Variants of a minibinder against a bacterial 8-oxo-dGTP diphosphatase

The starting design was a 72-residue minibinder that rested its second and third helices against a bacterial 8-oxo-dGTP diphosphatase. All structures and binding changes described here were computed by a model, and none was measured.

Target sequence: MQEKENGKTPKYTEVVAALIVKDGRYLICRRPYGKARGGLWEFVGGKVEKGETKQQALKRECMEELAAQIDVGEEFCSVTHVYPDLTVHLTVFYATLLQQPHMLEHMDMKWILRSQTDDFVFCPADKVILEKIKEEKW

Starting binder sequence: NNDNEPLNAAERAELAAAIIELLEEQRARGLLGDSQVESRRGFAEFVRRDGSQILVRLAHKLARQLRRLAAQ

On binder helix 2, S35, S39 and R40 hydrogen-bonded to the target backbone: S35 at M107, S39 at M103, and R40 at M103 and H106. Binder Q36 lay against target M107, F43 against target A67, H102 and L104, and F46 against target H102. On helix 3, I54 met target M63, L58 nestled among target M63, E64, A67 and L104, and K61 formed a salt bridge with target E105. Each round made replacements in the working design, the highest-ranked binder up to that point. Residues below belong to the binder unless assigned to the target.

Round 1. S35->L and R40->F, both on helix 2, ranked lower than the starting design. The binder adopted a different pose, in which neither new residue kept a stable contact. Leucine and phenylalanine side chains cannot form the hydrogen bonds that serine and arginine had made to the target backbone, which probably explained the decline.

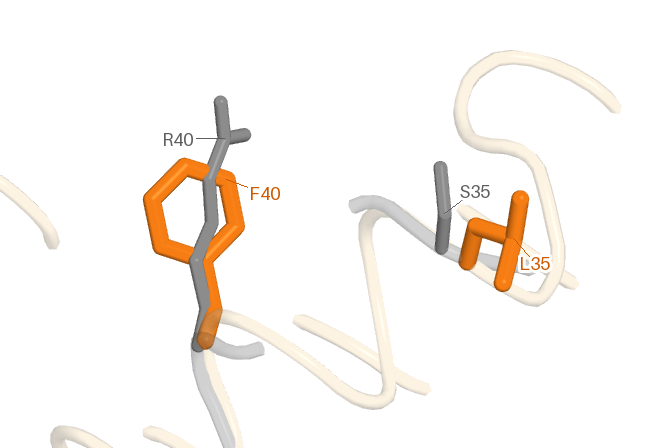
S35->L and R40->F are shown with the old binder laid onto the new pose, old side chains in gray and new ones in orange, with no target residue (blue in other close-ups) near enough to draw. The close-ups each come from a single predicted structure, whose polar contacts are dashed; the text goes by what most predictions agree on, which may be fewer bonds.

Round 2. I54->D on helix 3 was predicted to strengthen binding and entered the working design. Isoleucine had rested on target M63, whereas aspartate only grazed it. Elsewhere, R40 gained packing and a backbone hydrogen bond with target L104. The benefit may therefore have come indirectly, through better seating of helix 2.

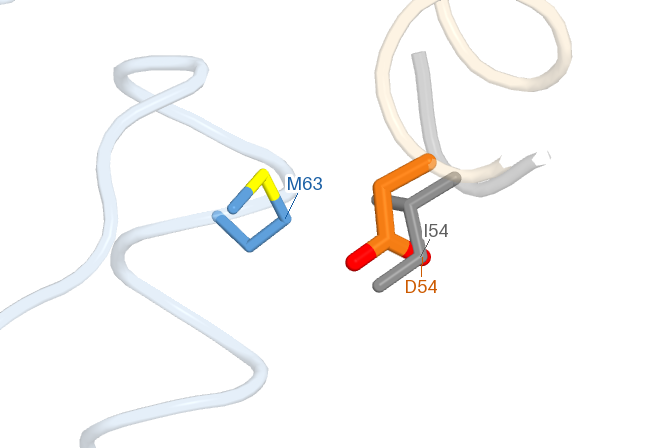
I54->D is shown beside target M63.

Round 3. L58->F on helix 3 made the binder far less likely to bind, by the model. Leucine had fitted among target M63, E64, A67 and L104, and the variant could not be placed reliably. Phenylalanine is also hydrophobic, so its larger, rigid ring was the likely obstacle.

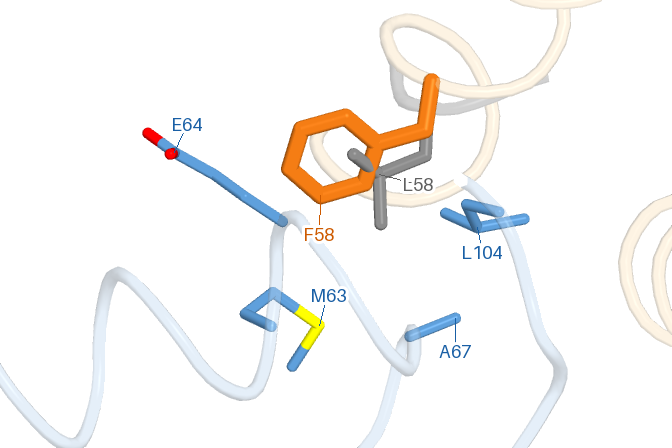
L58->F is shown among target M63, E64, A67 and L104.

Round 4. F43->G on helix 2, with R57->Q and K61->R on helix 3, ranked far lower. No dependable pose emerged. Glycine removed the ring that had covered target A67, H102 and L104, a plausible cause given that R57 had no lasting contact at this stage and arginine preserved the charge facing target E105. The three effects were not separated, however.

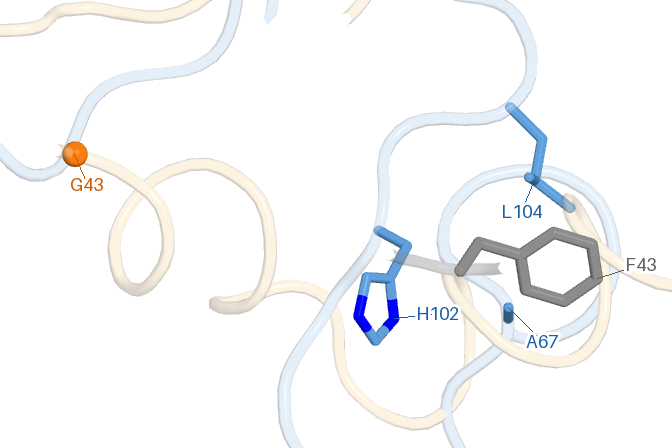
F43->G is overlaid on the earlier pose with target A67, H102 and L104.

Round 5. Together, R40->H, F43->N and Q65->M were predicted to be severely damaging, and the binder's placement became uncertain. Histidine probably lacked arginine's reach to the backbone of target M103, L104 and H106, while asparagine offered little of phenylalanine's nonpolar surface. Binder Q65, on helix 3, had only brushed target L104 and so had less contact to lose.

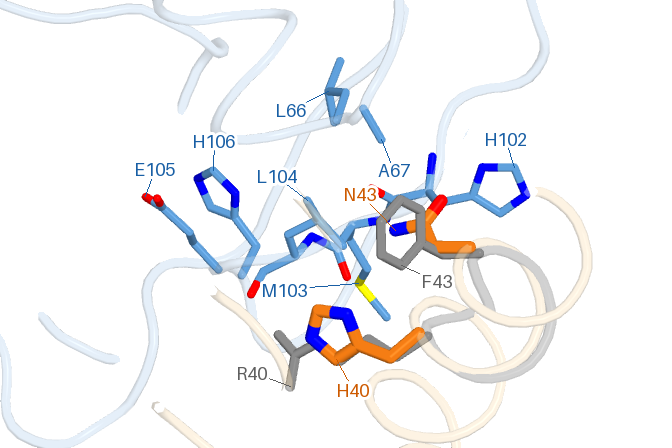
R40->H and F43->N are overlaid on the earlier pose near target A67 and H102 through H106.

Round 6. L58->G was predicted to weaken binding greatly. With no side chain left to meet target M63, E64, A67 and L104, the model found no convincing arrangement. Glycine may also have loosened helix 3. Taken with round 3, this suggested that the site needed filling by a side chain of about leucine's size.

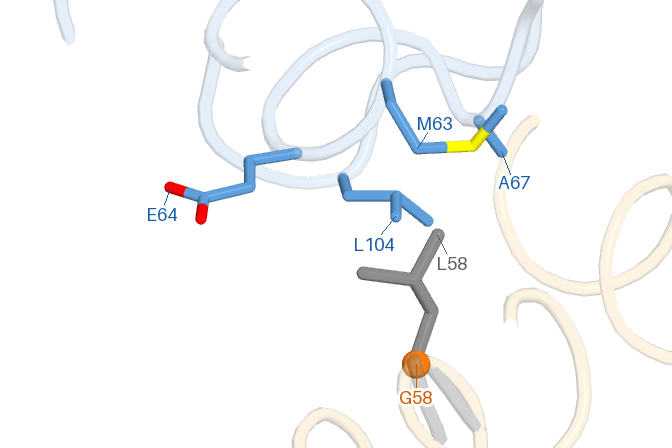
L58->G is overlaid on the earlier pose with target M63, E64, A67 and L104.

Round 7. The variant with A17->E on helix 1 and Q36->E and F46->I on helix 2 was predicted to bind more tightly, and all three replacements were carried forward. Position 17 stayed off the interface, and E36 lay against target M107 as glutamine had. F46 had by then contacted target Q99 and H102, and the smaller isoleucine retained only H102. R40 added packing against target M103, which may have helped, although no single replacement could be credited.

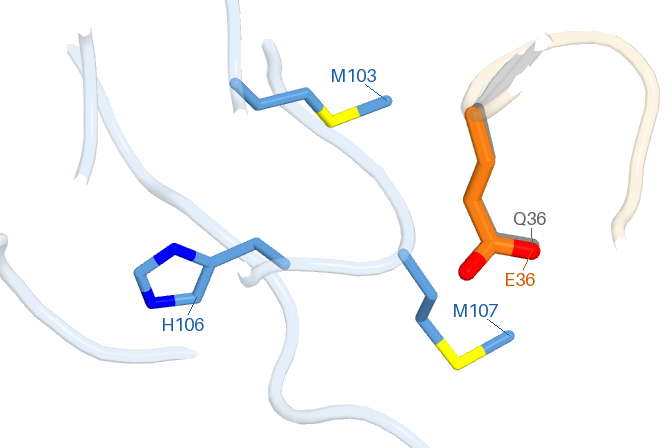
Q36->E is shown with target M103, H106 and M107.

Round 8. S35->Y, L55->Y and L58->E ranked far below the working design, and no reliable pose was obtained. S35 had been hydrogen-bonded to target D108 in the working design, while L55 on helix 3 had no regular partner. Glutamate at 58 would bring a negative charge into a largely nonpolar site beside target E64, a likely penalty to which either tyrosine could have added.

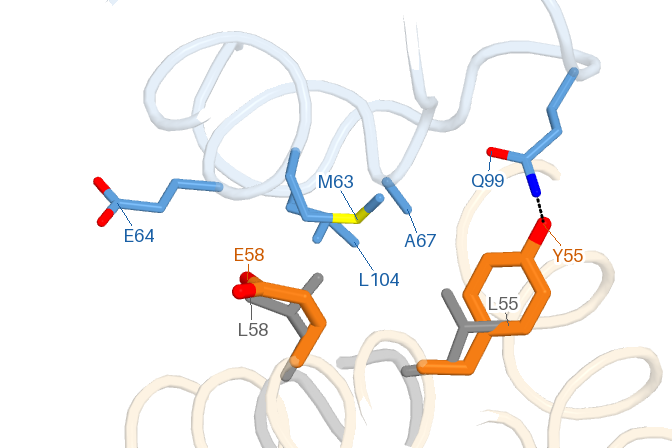
L58->E and L55->Y are shown with target M63, E64, A67, Q99 and L104.

Round 9. With S39->Q and G42->A on helix 2, the binder was predicted to bind much more weakly. Glutamine kept serine's packing and backbone hydrogen bond at target M103, and position 42 still only skimmed target H102. However, R40 lost both its hydrogen bond and its packing at target M103, while E36 gained contact there. The added bulk may have displaced the arginine.

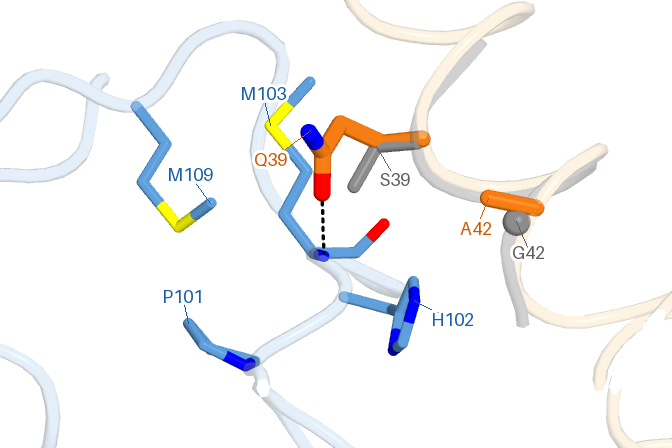
S39->Q and G42->A are shown with target P101, H102, M103 and M109.

Round 10. S35->E with E36->Q ranked lower. The hydrogen bond from serine to target D108 gave way to two neighboring negative charges, which presumably repelled each other. Position 36 remained against target M107, but R40 lost the packing on target M103 that it had acquired in round 7.

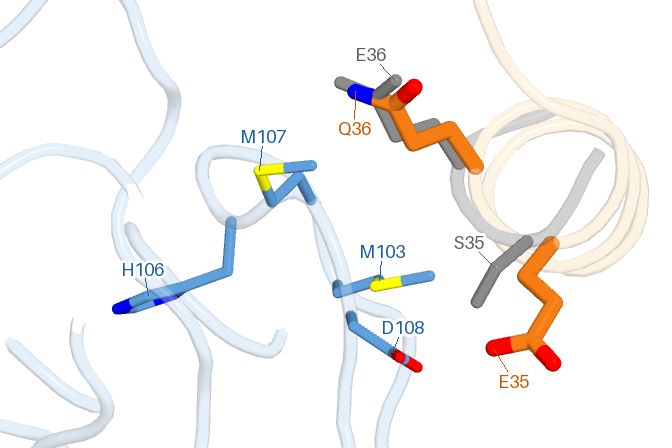
S35->E and E36->Q are shown with target M103, H106, M107 and D108.

Round 11. E17->A on helix 1 and L31->K in a loop ranked higher, and the variant became the working design. The first replacement restored the starting alanine. Neither position held a persistent target contact before or after, so the contacts did not explain the gain.

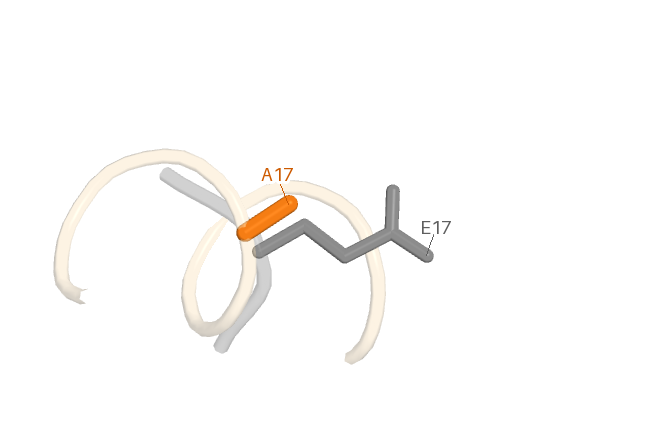
E17->A is shown with no target residue close enough to draw.

Round 12. R40->Y was predicted to be highly damaging. Arginine had hydrogen-bonded to the backbone of target M103, L104 and H106 and lain against the first two, whereas the tyrosine variant had no well-defined pose. A rigid ring with one hydroxyl probably could not substitute for a flexible side chain that donates several hydrogen bonds, consistent with rounds 1 and 5.

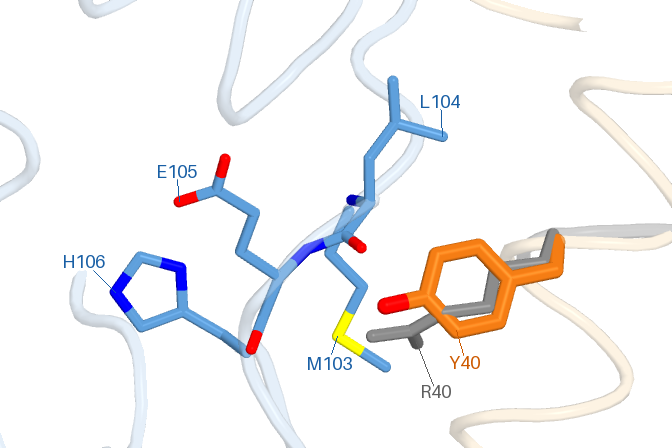
R40->Y is overlaid on the earlier pose with target M103, L104, E105 and H106.

Round 13. By the model, E36->H with F43->S left the binder much less likely to bind. The complex could not be modelled with confidence. Serine was probably too small and polar to cover target A67, H102 and L104, echoing the glycine and asparagine variants. Histidine may also have disturbed the contact between position 36 and target M107.

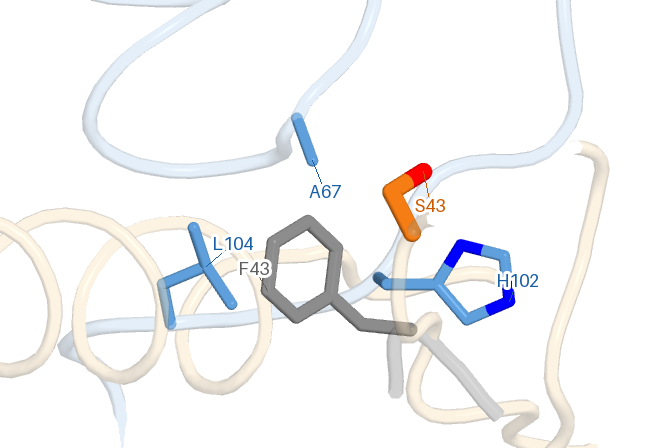
F43->S is overlaid on the earlier pose with target A67, H102 and L104.

Round 14. E36->M was predicted to weaken binding. Methionine kept the contact with target M107 and also reached target M103, so broader nonpolar contact did not bring a higher rank. Glutamate's charge may have suited this position better, but the contacts gave no clear reason.

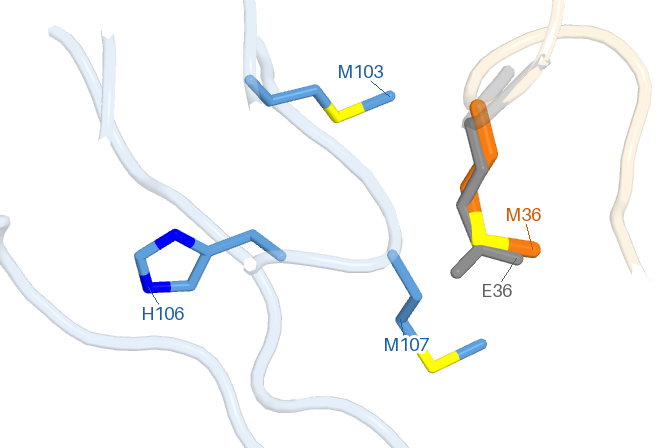
E36->M is shown with target M103, H106 and M107.

Round 15. S35->I and E36->W ranked far lower, and the model could not settle on a placement. Isoleucine could not replace serine's hydrogen bond to target D108, and tryptophan may have been too bulky for the space glutamate had occupied beside target M107.

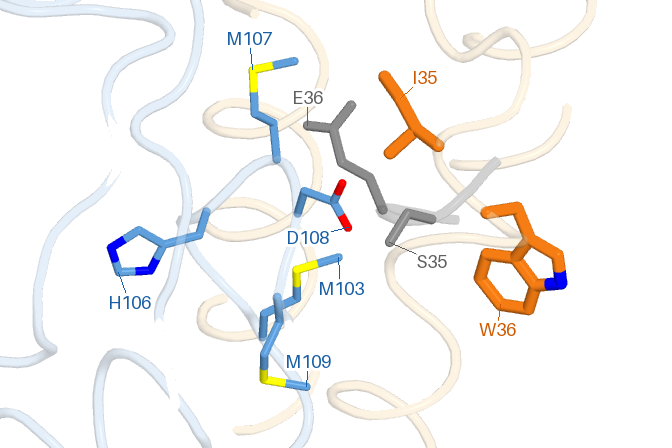
S35->I and E36->W are overlaid on the earlier pose near target M103, M107 and D108.

Round 16. S35->Y with G42->H was predicted to weaken binding sharply. Tyrosine lay against target M103 and D108 but gave up the hydrogen bond to the latter. Histidine packed against and hydrogen-bonded to target H102, which glycine had scarcely reached. On helix 3, a salt bridge that R57 made to target E64 in the working design disappeared, suggesting that the larger residues gained local contacts at the expense of overall fit.

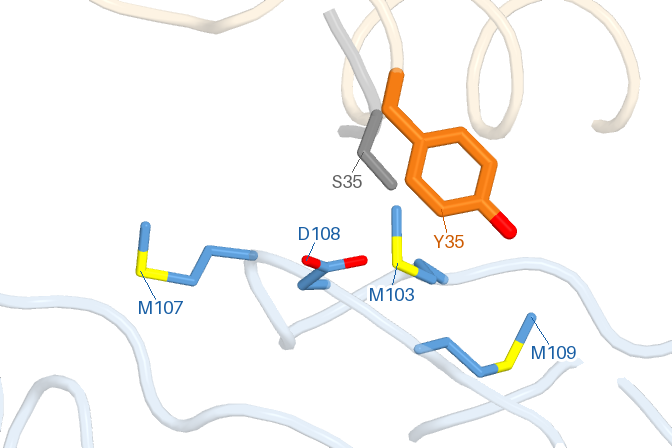
S35->Y is shown with target M103, M107, D108 and M109.

Round 17. After K61->M on helix 3, the binder was predicted to bind far more weakly. Lysine had paired with both target E64 and E105, while methionine, similar in length but uncharged, found no stable partner. The bridge from R57 to target E64 was lost as well. Positive charge therefore appeared important opposite this acidic patch.

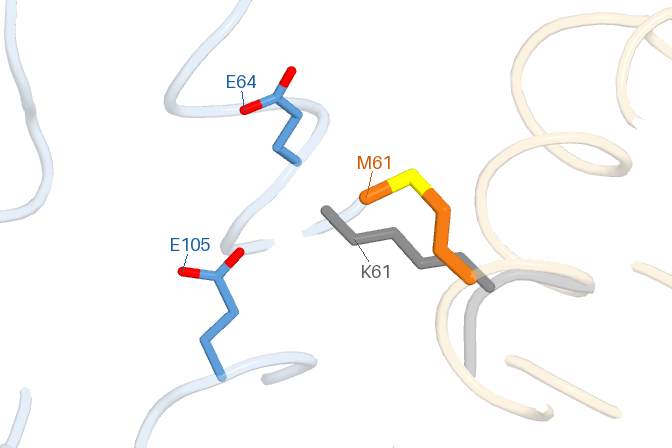
K61->M is shown with target E64 and E105.

Round 18. S35->E alone ranked lower. As in round 10, a hydrogen bond to target D108 was exchanged for a close approach of like charges. This replacement was thus enough to lower the rank without any change at position 36, most likely through repulsion.

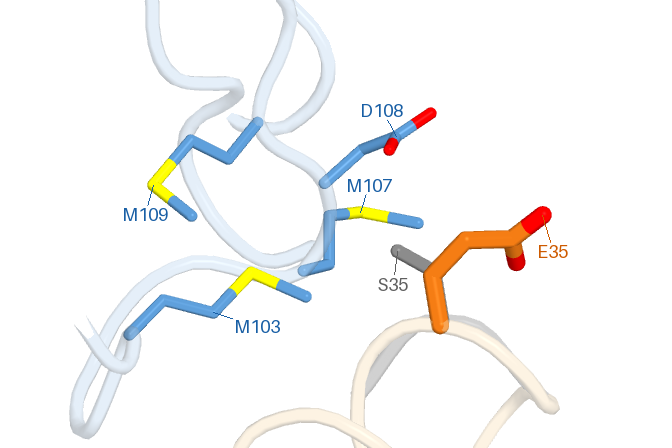
S35->E is shown with target M103, M107, D108 and M109.

Round 19. The combination of I46->V, D54->R and L58->Q was predicted to be very damaging. The shorter valine almost lost touch with target H102, and glutamine kept only target M63 among leucine's former partners. R54 lay against target M63 and Q69, but the bridge from R57 to target E64 broke. Lost packing at 58 was a plausible contributor, given rounds 3 and 6, though it was not isolated here.

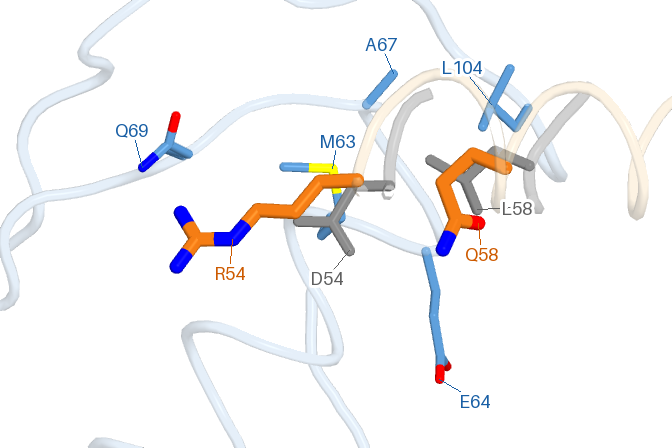
L58->Q and D54->R are shown with target M63, E64, A67, Q69 and L104.

The best design overall was the working design from round 11, which differed from the start by L31->K, Q36->E, F46->I and I54->D. It ranked far higher than the starting design, and its interface was predicted with confidence.

Final binder sequence: NNDNEPLNAAERAELAAAIIELLEEQRARGKLGDSEVESRRGFAEIVRRDGSQDLVRLAHKLARQLRRLAAQ

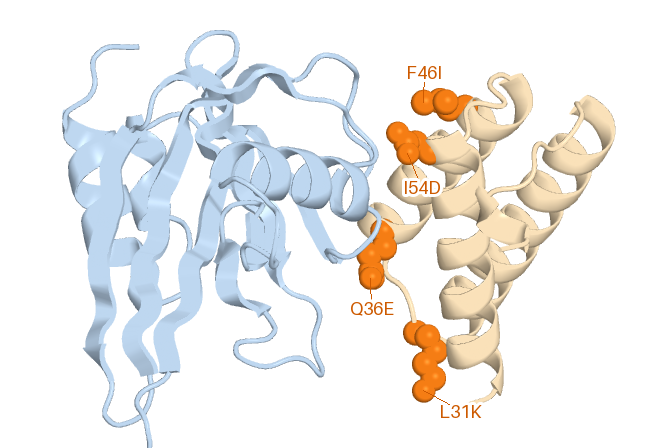
The final complex is shown with the target in pale blue, the binder in pale orange and the side chains that differ from the start as orange spheres.

Against this target, the predictions favored a binder that combined backbone hydrogen bonds, closely fitted nonpolar packing and complementary charge. On helix 2, they favored arginine at 40 to engage the backbone of target M103, L104 and H106, with small serines at 35 and 39 bonding to target D108 and M103. Phenylalanine at 43 covered target A67, H102 and L104, although it, like S39, was only replaced alongside other residues. On helix 3, they favored leucine at 58 among target M63, E64, A67 and L104, and a positive lysine at 61 facing target E64 and E105, accompanied by R57. Glutamate at 36 and aspartate at 54 outranked the hydrophobic alternatives tried, and isoleucine at 46 sufficed to contact target H102.

The predictions disfavored rings at 40, small replacements for F43, any tested departure from leucine at 58, loss of charge at 61, and an acidic residue at 35 beside target D108. Variants with added bulk at 35, 39 or 42 also ranked lower, even when they made new contacts.